The target was a bacterial transferase hexapeptide repeat protein from Coprobacillaceae, possibly a single domain of it: MPILKSACGSCEKGVTIGKQCTISGIKNIKIGKNSSIGGRALILCTRAKLIIGNYVMIGPQVSIITGDHKIDTIGKYMVNVSDDEKVPENDLPVVIEDDVWIGANSTILKGVTIGEGSVVAAGSVVTKNVPAYTIVGGVPAKIIKNRFTDDELKKHRKLKNFKN

The starting binder was a nanobody (VHH) of 117 residues: QVQLQESGGGLVQPGGSLRLSCAASGSDIERNNVGWYRQAPGKQREPVAISYRIGEEVYAEPVKGRFTISRDNAQNKVYLQMNSLKPEDTAVYYCWLRSTLTTKESWGQGTQVTVSS

Backbone model:
């Protein structure tokens, strides 16, 4: 049994975590059923929660960071700004909803919610929320297209009971 | 169009309790992220409690253990139970909804909570 699954805040049935991941703040992590994290991921979530839904595929070498540094303190080097001087926006949860695929080598930054059914293209840096059922990519990530036409999405959502 | 109406604010002594209520129309809260933000005088609006659609609640550190967010999907309402209130909880409290489909945010007009002896 991988020690990582037993140490996380909540790991549902069917979760897999690849080899050689670096994880800080593992108690802040919830992972839904049948979700996976690829090898060599970097997950820094000591500052705020990482919430991963069901049926999520996180590719290898993905970085997820829920914290930030305050950059606007006049008269101090940023390294000298203490944690208690941070504003709430510096440390915000990352939420990855169900049926999301995050491509390899992508970076997900604090406060981002990646909407249900979305795809993050490999090598992307996601700095803003991603709408449901969209494909985003790039640095910074931008919307590339929708996964489905309106009619296809309608049918897909009516069949939302994908039992497995 | 999503509309959010808060109620339940008021004046309360330190150590007291209040329950805030938010009635939503124009969208189902069950399918969206919902929560409460607050803004004290001279400060920026900050998150207090967020109920994510995927079934997780997240609380700001100063309110953990004292505040509880909940939903009533049948009545399309969101609540904030506020216990052990302190003077530093004094703020205007805003109901918040974020669409999971579009990421657009909706806000109520706010309800004043004042904790003073």
């Amino acid at each position: 049994m991988p020690i990582l699954k037993s140490a996380c805040g909540s790991c549902e049935k069917g979760v897999t975590i690849g080899k050689q991941c670096t994880i800080s703040g593992i108690k802040n992590i919830k992972i839904g059923k049948n979700s996976s994290i690829g090898g060599r991921a970097l997950i820094l979530c000591t500052r705020a929660k990482l919430i991963i839904g069901n049926y999520v595929m996180i590719g290898p070498q993905v970085s997820i960071i829920t914290g930030d540094h305050k950059i606007d303190t006049i008269g101090k080097y940023m390294v000298n700004v203490s944690d208690d001087e941070k504003v709430p926006e510096n440390d915000l949860p990352v939420v990855i909803e169900d049926d999301v695929w995050i491509g390899a080598n992508s970076t997900i930054l604090k406060g981002v919610t990646i909407g249900e059914g979305s795809v993050v293209a490999a090598g992307s840096v996601v700095t803003k929320n991603v709408p449901a059922y969209t494909i985003v990519g790039g640095v910074p990530a931008k919307i590339i297209k929708n996964r489905f036409t309106d009619d296809e999405l309608k049918k897909h959502r009516k069949l939302k009971n994908f039992k497995n | 169009q999503v509309q959010l109406q808060e109620s339940g604010g008021g004046l309360v002594q330190p150590g007291g309790s209040l329950r805030l209520s938010c009635a939503a129309s124009g969208s189902d809260i069950e399918r969206n992220n919902v929560g409460w933000y607050r803004q004290a005088p001279g400060k920026q609006r900050e998150p207090v409690a967020i109920s994510y659609r995927i079934g997780e609640e997240v609380y700001a550190e100063p309110v953990k253990g004292r505040f509880t967010i909940s939903r009533d999907n049948a009545q399309n309402k969101v609540y904030l139970q506020m216990n052990s209130l302190k003077p530093e909880d004094t703020a205007v409290y805003y109901c918040w909804l974020r669409s999971t489909l579009t990421t657009k945010e909706s806000w109520g007009q706010g309800t004043q909570v004042t904790v003073s002896s």

Residues are numbered sequentially along each chain, not by an antibody scheme. The site included a hydrophobic patch of target Ile51, Leu92, Pro93 and Val95, bordered by Lys30, Lys49 and the acidic pair Glu97 and Glu116. The binder's CDR2 loop faced this region, while CDR3 faced target Thr113, the stretch from Asn129 to Tyr133, and the helical residues Leu153 and Arg157.

All structures and binding changes came from computational prediction, with nothing measured in the lab. Each step was made on the running best and compared with it, and only improvements were carried forward.

## Step 1: Position 52

Mutating Tyr52 to Trp in CDR2 greatly reduced predicted binding. The tyrosine had rested against target Pro93 and Val95, and with tryptophan the nanobody could no longer be placed reliably. The larger ring system may not have fitted that space.

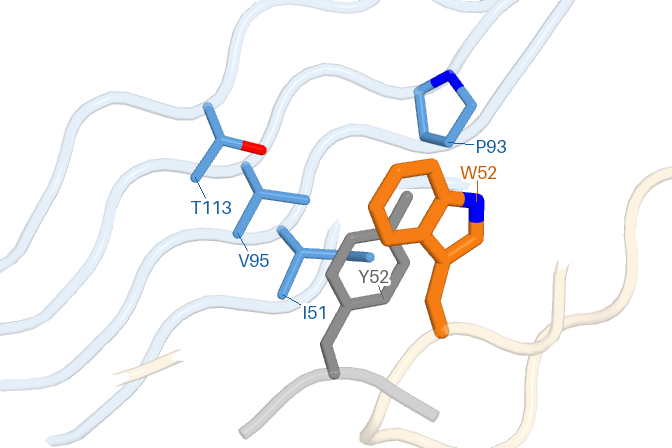
Tyr52 to Trp near target Ile51, Pro93 and Val95, with the old side chain gray, the new one orange and target residues blue. In every panel, a dashed line is a polar contact in that particular model; the discussion ignores those that don't recur across predictions.

## Step 2: Positions 55, 98 and 103

Gly55 to Ser in CDR2, with Arg98 to Asn and Thr103 to Ala in CDR3, reduced predicted binding. Position 55 made no lasting contact in either form, and Ala103 still met target Asn129 and Pro131. The shorter Asn98 hydrogen-bonded to target Asn129, whereas arginine had reached Thr113. Binder Pro47 and Thr100 gained packing, so the contacts offered no clear explanation.

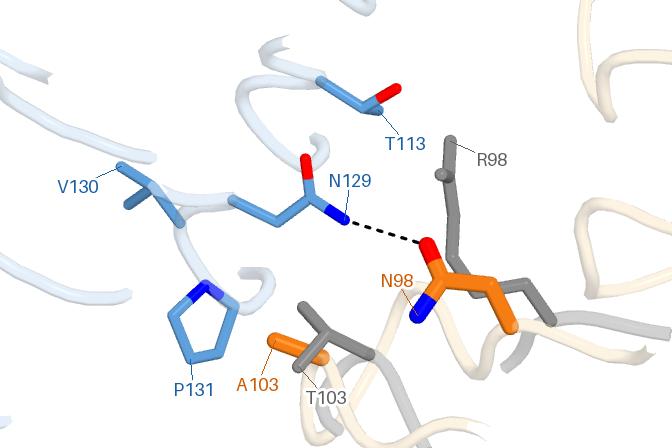
Thr103 to Ala and Arg98 to Asn, with target Thr113, Asn129 and Pro131.

## Step 3: Position 56

With Glu56 to Tyr in CDR2, predicted binding improved. Glutamate had touched target Ile51 and formed a salt bridge with Lys30, while tyrosine lay against Lys49, Ile51 and Pro93. Covering more of the hydrophobic patch probably outweighed losing both the salt bridge and a backbone hydrogen bond between binder Leu101 and target Ala132. Tyr56 entered the running best.

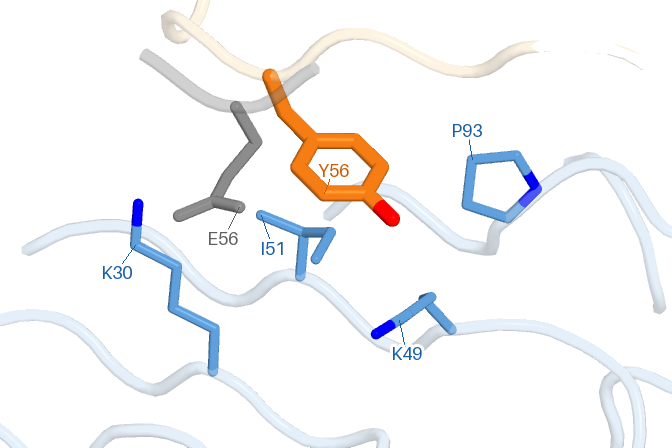
Glu56 to Tyr among target Lys30, Lys49, Ile51 and Pro93.

## Step 4: Positions 52 and 100

Pairing Tyr52 to Met with Thr100 to Asn sharply reduced predicted binding. Methionine still reached target Pro93 and Val95. In CDR3, Asn100 kept the backbone hydrogen bond to target Ala132 and added a bond to Glu97. However, binder framework residues Glu46 and Pro47 lost contact with target Pro88 and Leu92, respectively. The nanobody may have shifted, though neither mutation could be singled out.

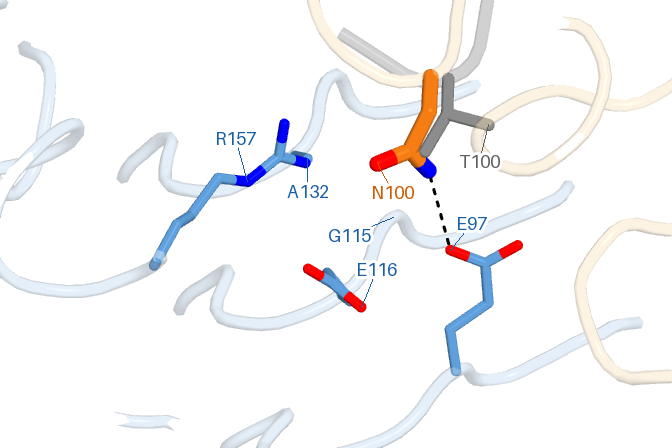
Thr100 to Asn near target Glu97, Glu116 and Ala132.

## Step 5: Positions 58, 101 and 103

Val58 to Tyr, Leu101 to Tyr and Thr103 to Ala together improved predicted binding. In CDR2, Tyr58 covered target Leu92 as well as the Pro93 that valine had met. In CDR3, Leu101 had only grazed the target, whereas Tyr101 settled against its Ala132, Tyr133 and Leu153. Ala103 kept target Pro131 but let go of Asn129, and binder Pro47 left target Leu92. The new rings plausibly buried more surface, but the gain belonged to the set, and all three mutations were carried forward.

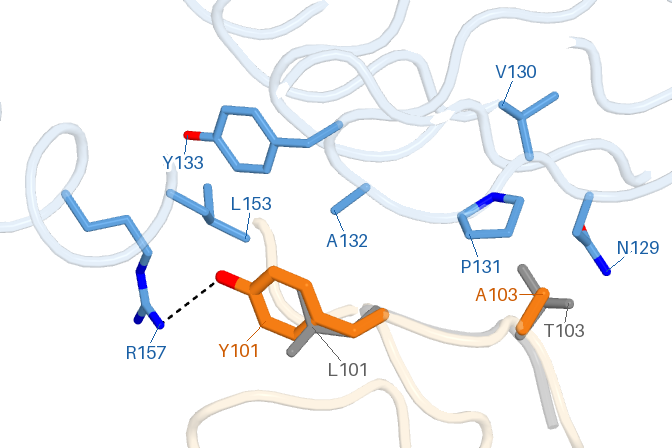
Leu101 to Tyr and Thr103 to Ala, with target Pro131, Ala132, Tyr133 and Leu153.

## Step 6: Positions 52, 56 and 58

After Tyr52 to Phe, Tyr56 to Arg and Tyr58 to Ile, predicted binding was greatly reduced. These tyrosines had covered the target's hydrophobic patch, and without them no dependable binding arrangement emerged. A missing hydroxyl at 52, a positive charge near the target's lysines at 56 and a lost ring at 58 were all possible causes.

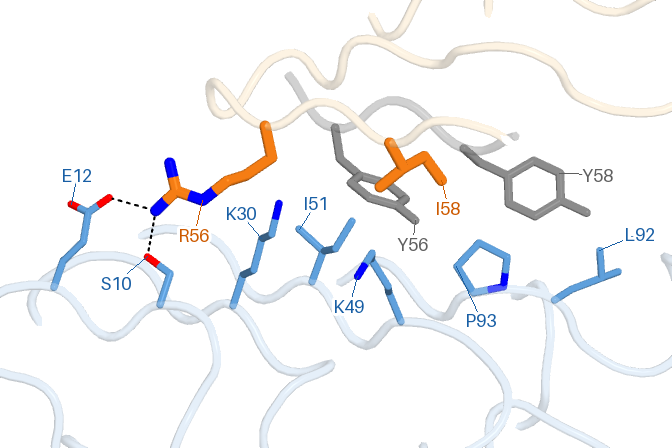
Tyr56 to Arg and Tyr58 to Ile, with target Lys30, Lys49, Ile51, Leu92 and Pro93.

## Step 7: Positions 52 and 101

Tyr52 to Gly combined with Tyr101 to Glu strongly reduced predicted binding. Glycine gave up the contacts with target Pro93 and Val95, although binder Tyr56 now reached the latter. Glu101 formed a salt bridge with target Arg157 in place of the ring's contacts with Ala132, Tyr133 and Leu153. The charge pair apparently could not make up for removing both aromatic side chains.

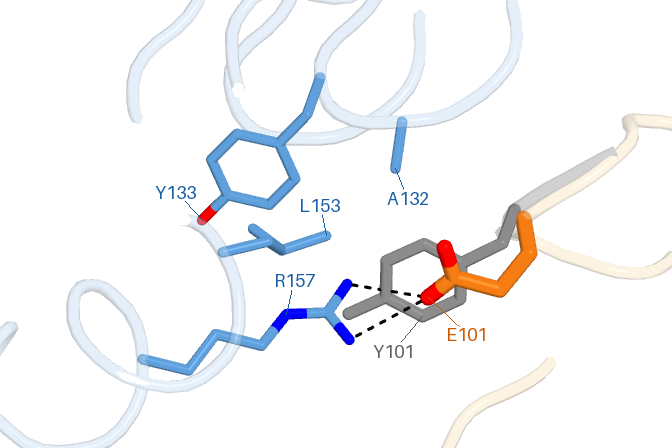
Tyr101 to Glu beside target Ala132, Tyr133, Leu153 and Arg157.

## Step 8: Position 102

The CDR3 mutation Thr102 to Trp reduced predicted binding. Both residues only brushed target Pro131, so the added bulk found no surface to cover. Binder Pro47 regained target Leu92, leaving the reduction unexplained by the contacts.

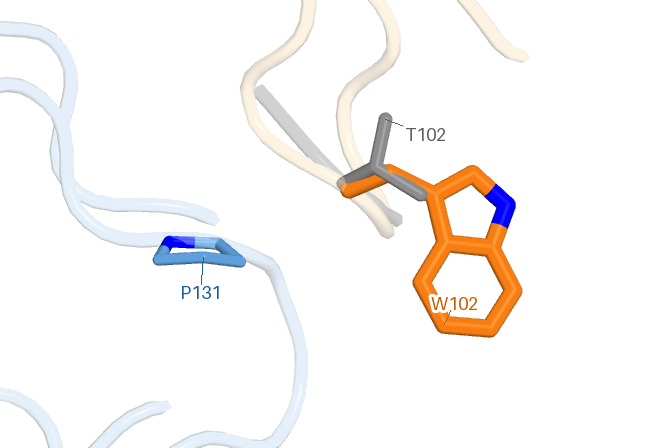
Thr102 to Trp near target Pro131.

## Step 9: Positions 58, 98 and 103

Tyr58 to Thr, Arg98 to Leu and Ala103 to Gly produced a large reduction in predicted binding. Thr58 lost target Leu92 and Pro93, Leu98 touched target Thr113 and Asn129 without arginine's hydrogen bond, and Gly103 made only faint contact. Binder Tyr52 and Tyr56 also came off target Pro93, and binder Tyr101 off target Tyr133. New contacts, including a hydrogen bond from Tyr56 to target Lys49, seemingly did not compensate for uncovering the patch.

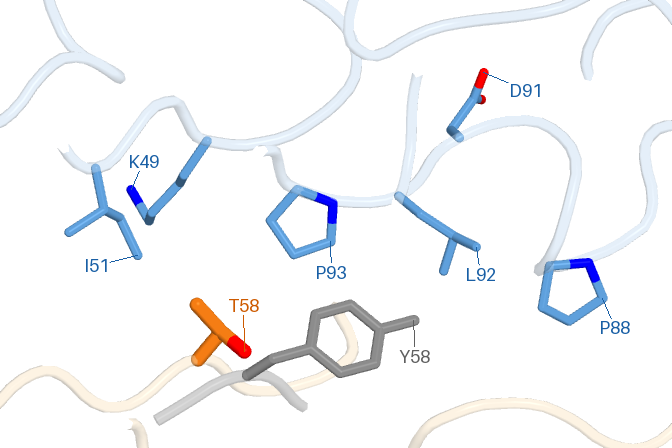
Tyr58 to Thr, with target Lys49, Ile51, Leu92 and Pro93.

## Step 10: Positions 56, 98 and 101

With Tyr56 to Trp, Arg98 to Leu and Tyr101 to Ile, predicted binding was reduced. Trp56 kept the same partners as tyrosine, and Leu98 retained target Asn129 but not the bond to Thr113. Ile101 merely skimmed target Pro131 and Ala132, falling short of Tyr133 and Leu153. That shorter reach was a plausible cause, though it was not tested alone.

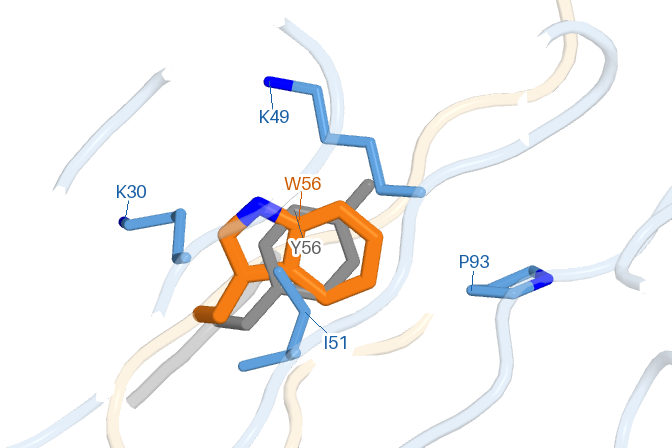
Tyr56 to Trp among target Lys30, Lys49, Ile51 and Pro93.

## Step 11: Positions 53 and 58

Arg53 to Pro and Tyr58 to Phe, both in CDR2, reduced predicted binding severely. The nanobody's placement became uncertain. Arg53 had formed salt bridges with target Glu97 and Glu116, and proline both removes that charge and restricts the backbone. This seemed a likelier cause than losing the hydroxyl at 58, but the two were not separated.

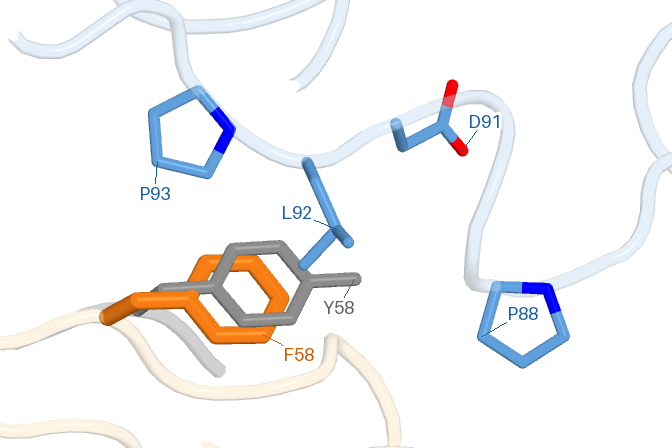
Tyr58 to Phe near target Pro88, Asp91, Leu92 and Pro93.

## Step 12: Positions 98 and 103

Following Arg98 to Gln and Ala103 to Gly, predicted binding was much reduced. Gln98 stayed against target Asn129 without bonding to Thr113, and Gly103 scarcely reached target Pro131. Binder Ala60 gained target Pro88, but binder Tyr101 lost target Ala132 and Tyr133. Glycine's flexibility may have loosened CDR3, which would also fit step 9, although position 98 changed on both occasions.

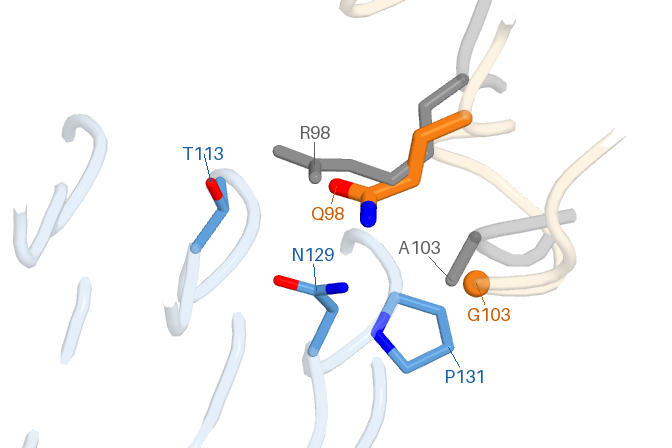
Arg98 to Gln and Ala103 to Gly, with target Thr113, Asn129 and Pro131.

## Step 13: Positions 53 and 56

Arg53 to Tyr together with Tyr56 to Arg greatly reduced predicted binding. No trustworthy model of the complex resulted. The exchange took a positive charge away from target Glu97 and Glu116 and put one where a ring had lain against target Lys49, Ile51 and Pro93, probably a poor match at both places.

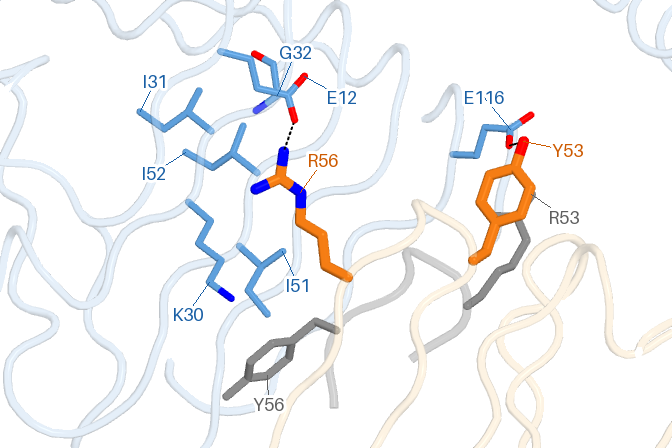
Tyr56 to Arg and Arg53 to Tyr, with target Glu12, Lys30, Ile51 and Glu116.

## Step 14: Position 56

On its own, Tyr56 to Val reduced predicted binding. Valine held on to target Ile51 but lost Lys49 and Pro93. Being hydrophobic therefore appeared insufficient here without the reach to span the patch.

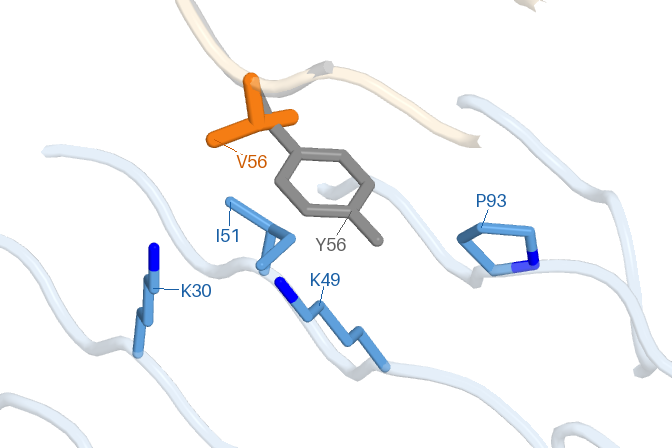
Tyr56 to Val among target Lys30, Lys49, Ile51 and Pro93.

## Step 15: Position 98

Arg98 to Leu alone left predicted binding essentially unchanged. Leucine remained against target Asn129, and Asn33 in the binder's CDR1 took over hydrogen bonding to target Thr113. Binder Ala60 and Thr100 also gained contact with target Pro88 and Glu97, respectively. Arginine thus looked replaceable, which pointed to the other mutations as the trouble in steps 9 and 10. The running best kept Arg98.

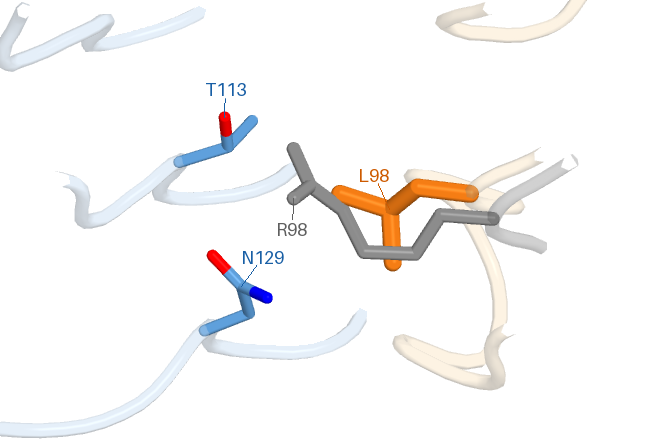
Arg98 to Leu beside target Thr113 and Asn129.

## Step 16: Positions 98 and 105

When Arg98 to Leu was joined by Glu105 to Lys in CDR3, predicted binding improved. Leu98 again met target Asn129, binder Asn33 bonded to target Thr113, and binder Pro47 returned to target Leu92. Since Leu98 alone had been neutral, Lys105 appeared to make the difference in this setting. It only grazed target Asn129, where glutamate had had no stable partner, so direct contact explained little, and a longer-range charge effect was possible. Both mutations joined the running best.

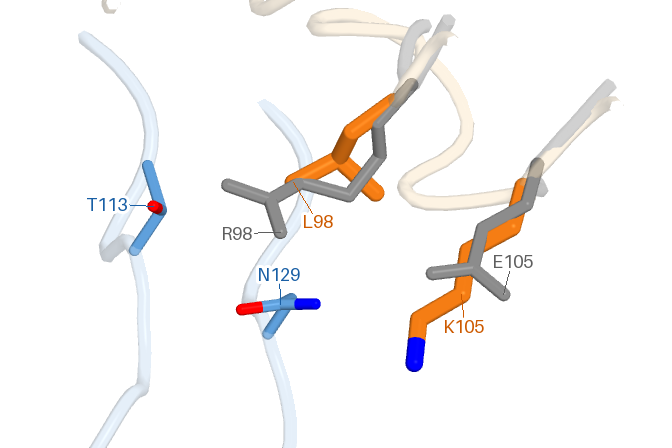
Arg98 to Leu and Glu105 to Lys, with target Thr113 and Asn129.

## Step 17: Positions 56 and 101

Tyr56 to Ile and Tyr101 to Leu reduced predicted binding. Like valine before it, Ile56 retained only target Ile51. In the running best, Tyr101 had lain against target Ala132, Tyr133 and Arg157 and hydrogen-bonded to that arginine, whereas Leu101 made just a backbone bond to Ala132. Binder Arg53 also came near the positively charged target Arg157. Losing the rings probably cost more than new contacts from binder Tyr58 and Thr100 returned.

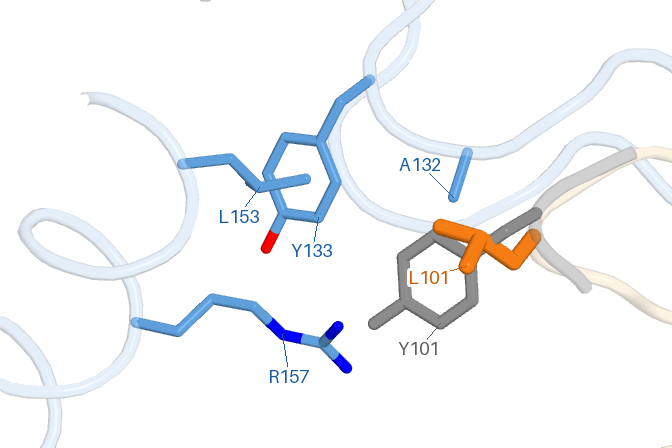
Tyr101 to Leu beside target Ala132, Tyr133, Leu153 and Arg157.

## Step 18: Positions 33 and 53

With Asn33 to Thr and Arg53 to Asp, predicted binding was sharply reduced, and the nanobody could not be positioned with any certainty. Asn33 had bonded to target Thr113, and Arg53 had paired with target Glu97 and Glu116. Those glutamates would be expected to repel aspartate, although the change at 33 may also have contributed.

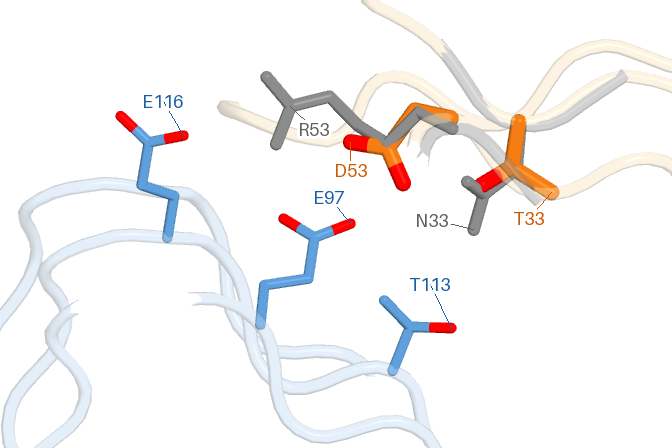
Arg53 to Asp and Asn33 to Thr, overlaid on the earlier design's pose, with target Glu97, Thr113 and Glu116.

## The resulting design

The overall best was the design from step 16: QVQLQESGGGLVQPGGSLRLSCAASGSDIERNNVGWYRQAPGKQREPVAISYRIGYEYYAEPVKGRFTISRDNAQNKVYLQMNSLKPEDTAVYYCWLLSTYTAKKSWGQGTQVTVSS

It carried Glu56 to Tyr, Val58 to Tyr, Arg98 to Leu, Leu101 to Tyr, Thr103 to Ala and Glu105 to Lys. Its predicted binding was greatly improved over the start, and its interface was modelled with confidence.

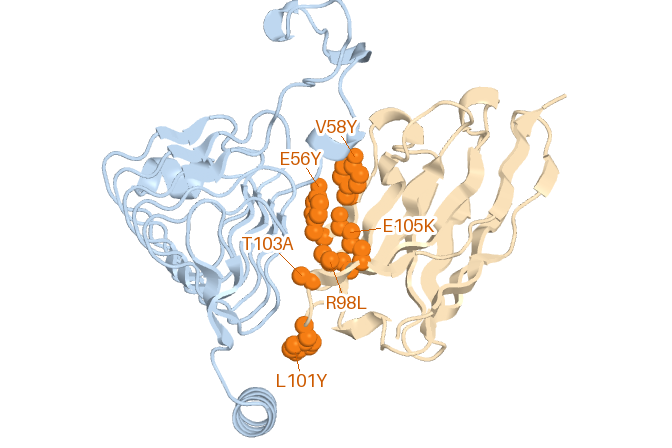
The whole final complex, with the target pale blue, the binder pale orange and side chains that differ from the start as orange spheres.

## What the predictions favored

The predictions favored aromatic cover of the target's hydrophobic patch by binder Tyr52, Tyr56 and Tyr58, alongside Ile54. The evidence was clearest at 56, where tyrosine beat both glutamate and valine in single mutations. Beside the patch, they favored the positively charged Arg53 facing target Glu97 and Glu116. Every variant lacking it lost a reliable placement, though each carried another mutation too.

In CDR3, the favored arrangement had Tyr101 reaching target Ala132, Tyr133 and the nearby helix, the backbone of Thr100 bonded to target Ala132, and a small alanine at 103 against target Pro131. Leucine served at 98, with binder Asn33 bonding to target Thr113, and in that setting lysine was preferred to glutamate at 105.

The predictions argued against tryptophan at binder positions 52 and 102 and against short aliphatic side chains at 56. On the weaker evidence of combined mutations, they also disfavored other replacements of Tyr52, arginine at 56, glycine at 103, and removing the ring at 58 or 101.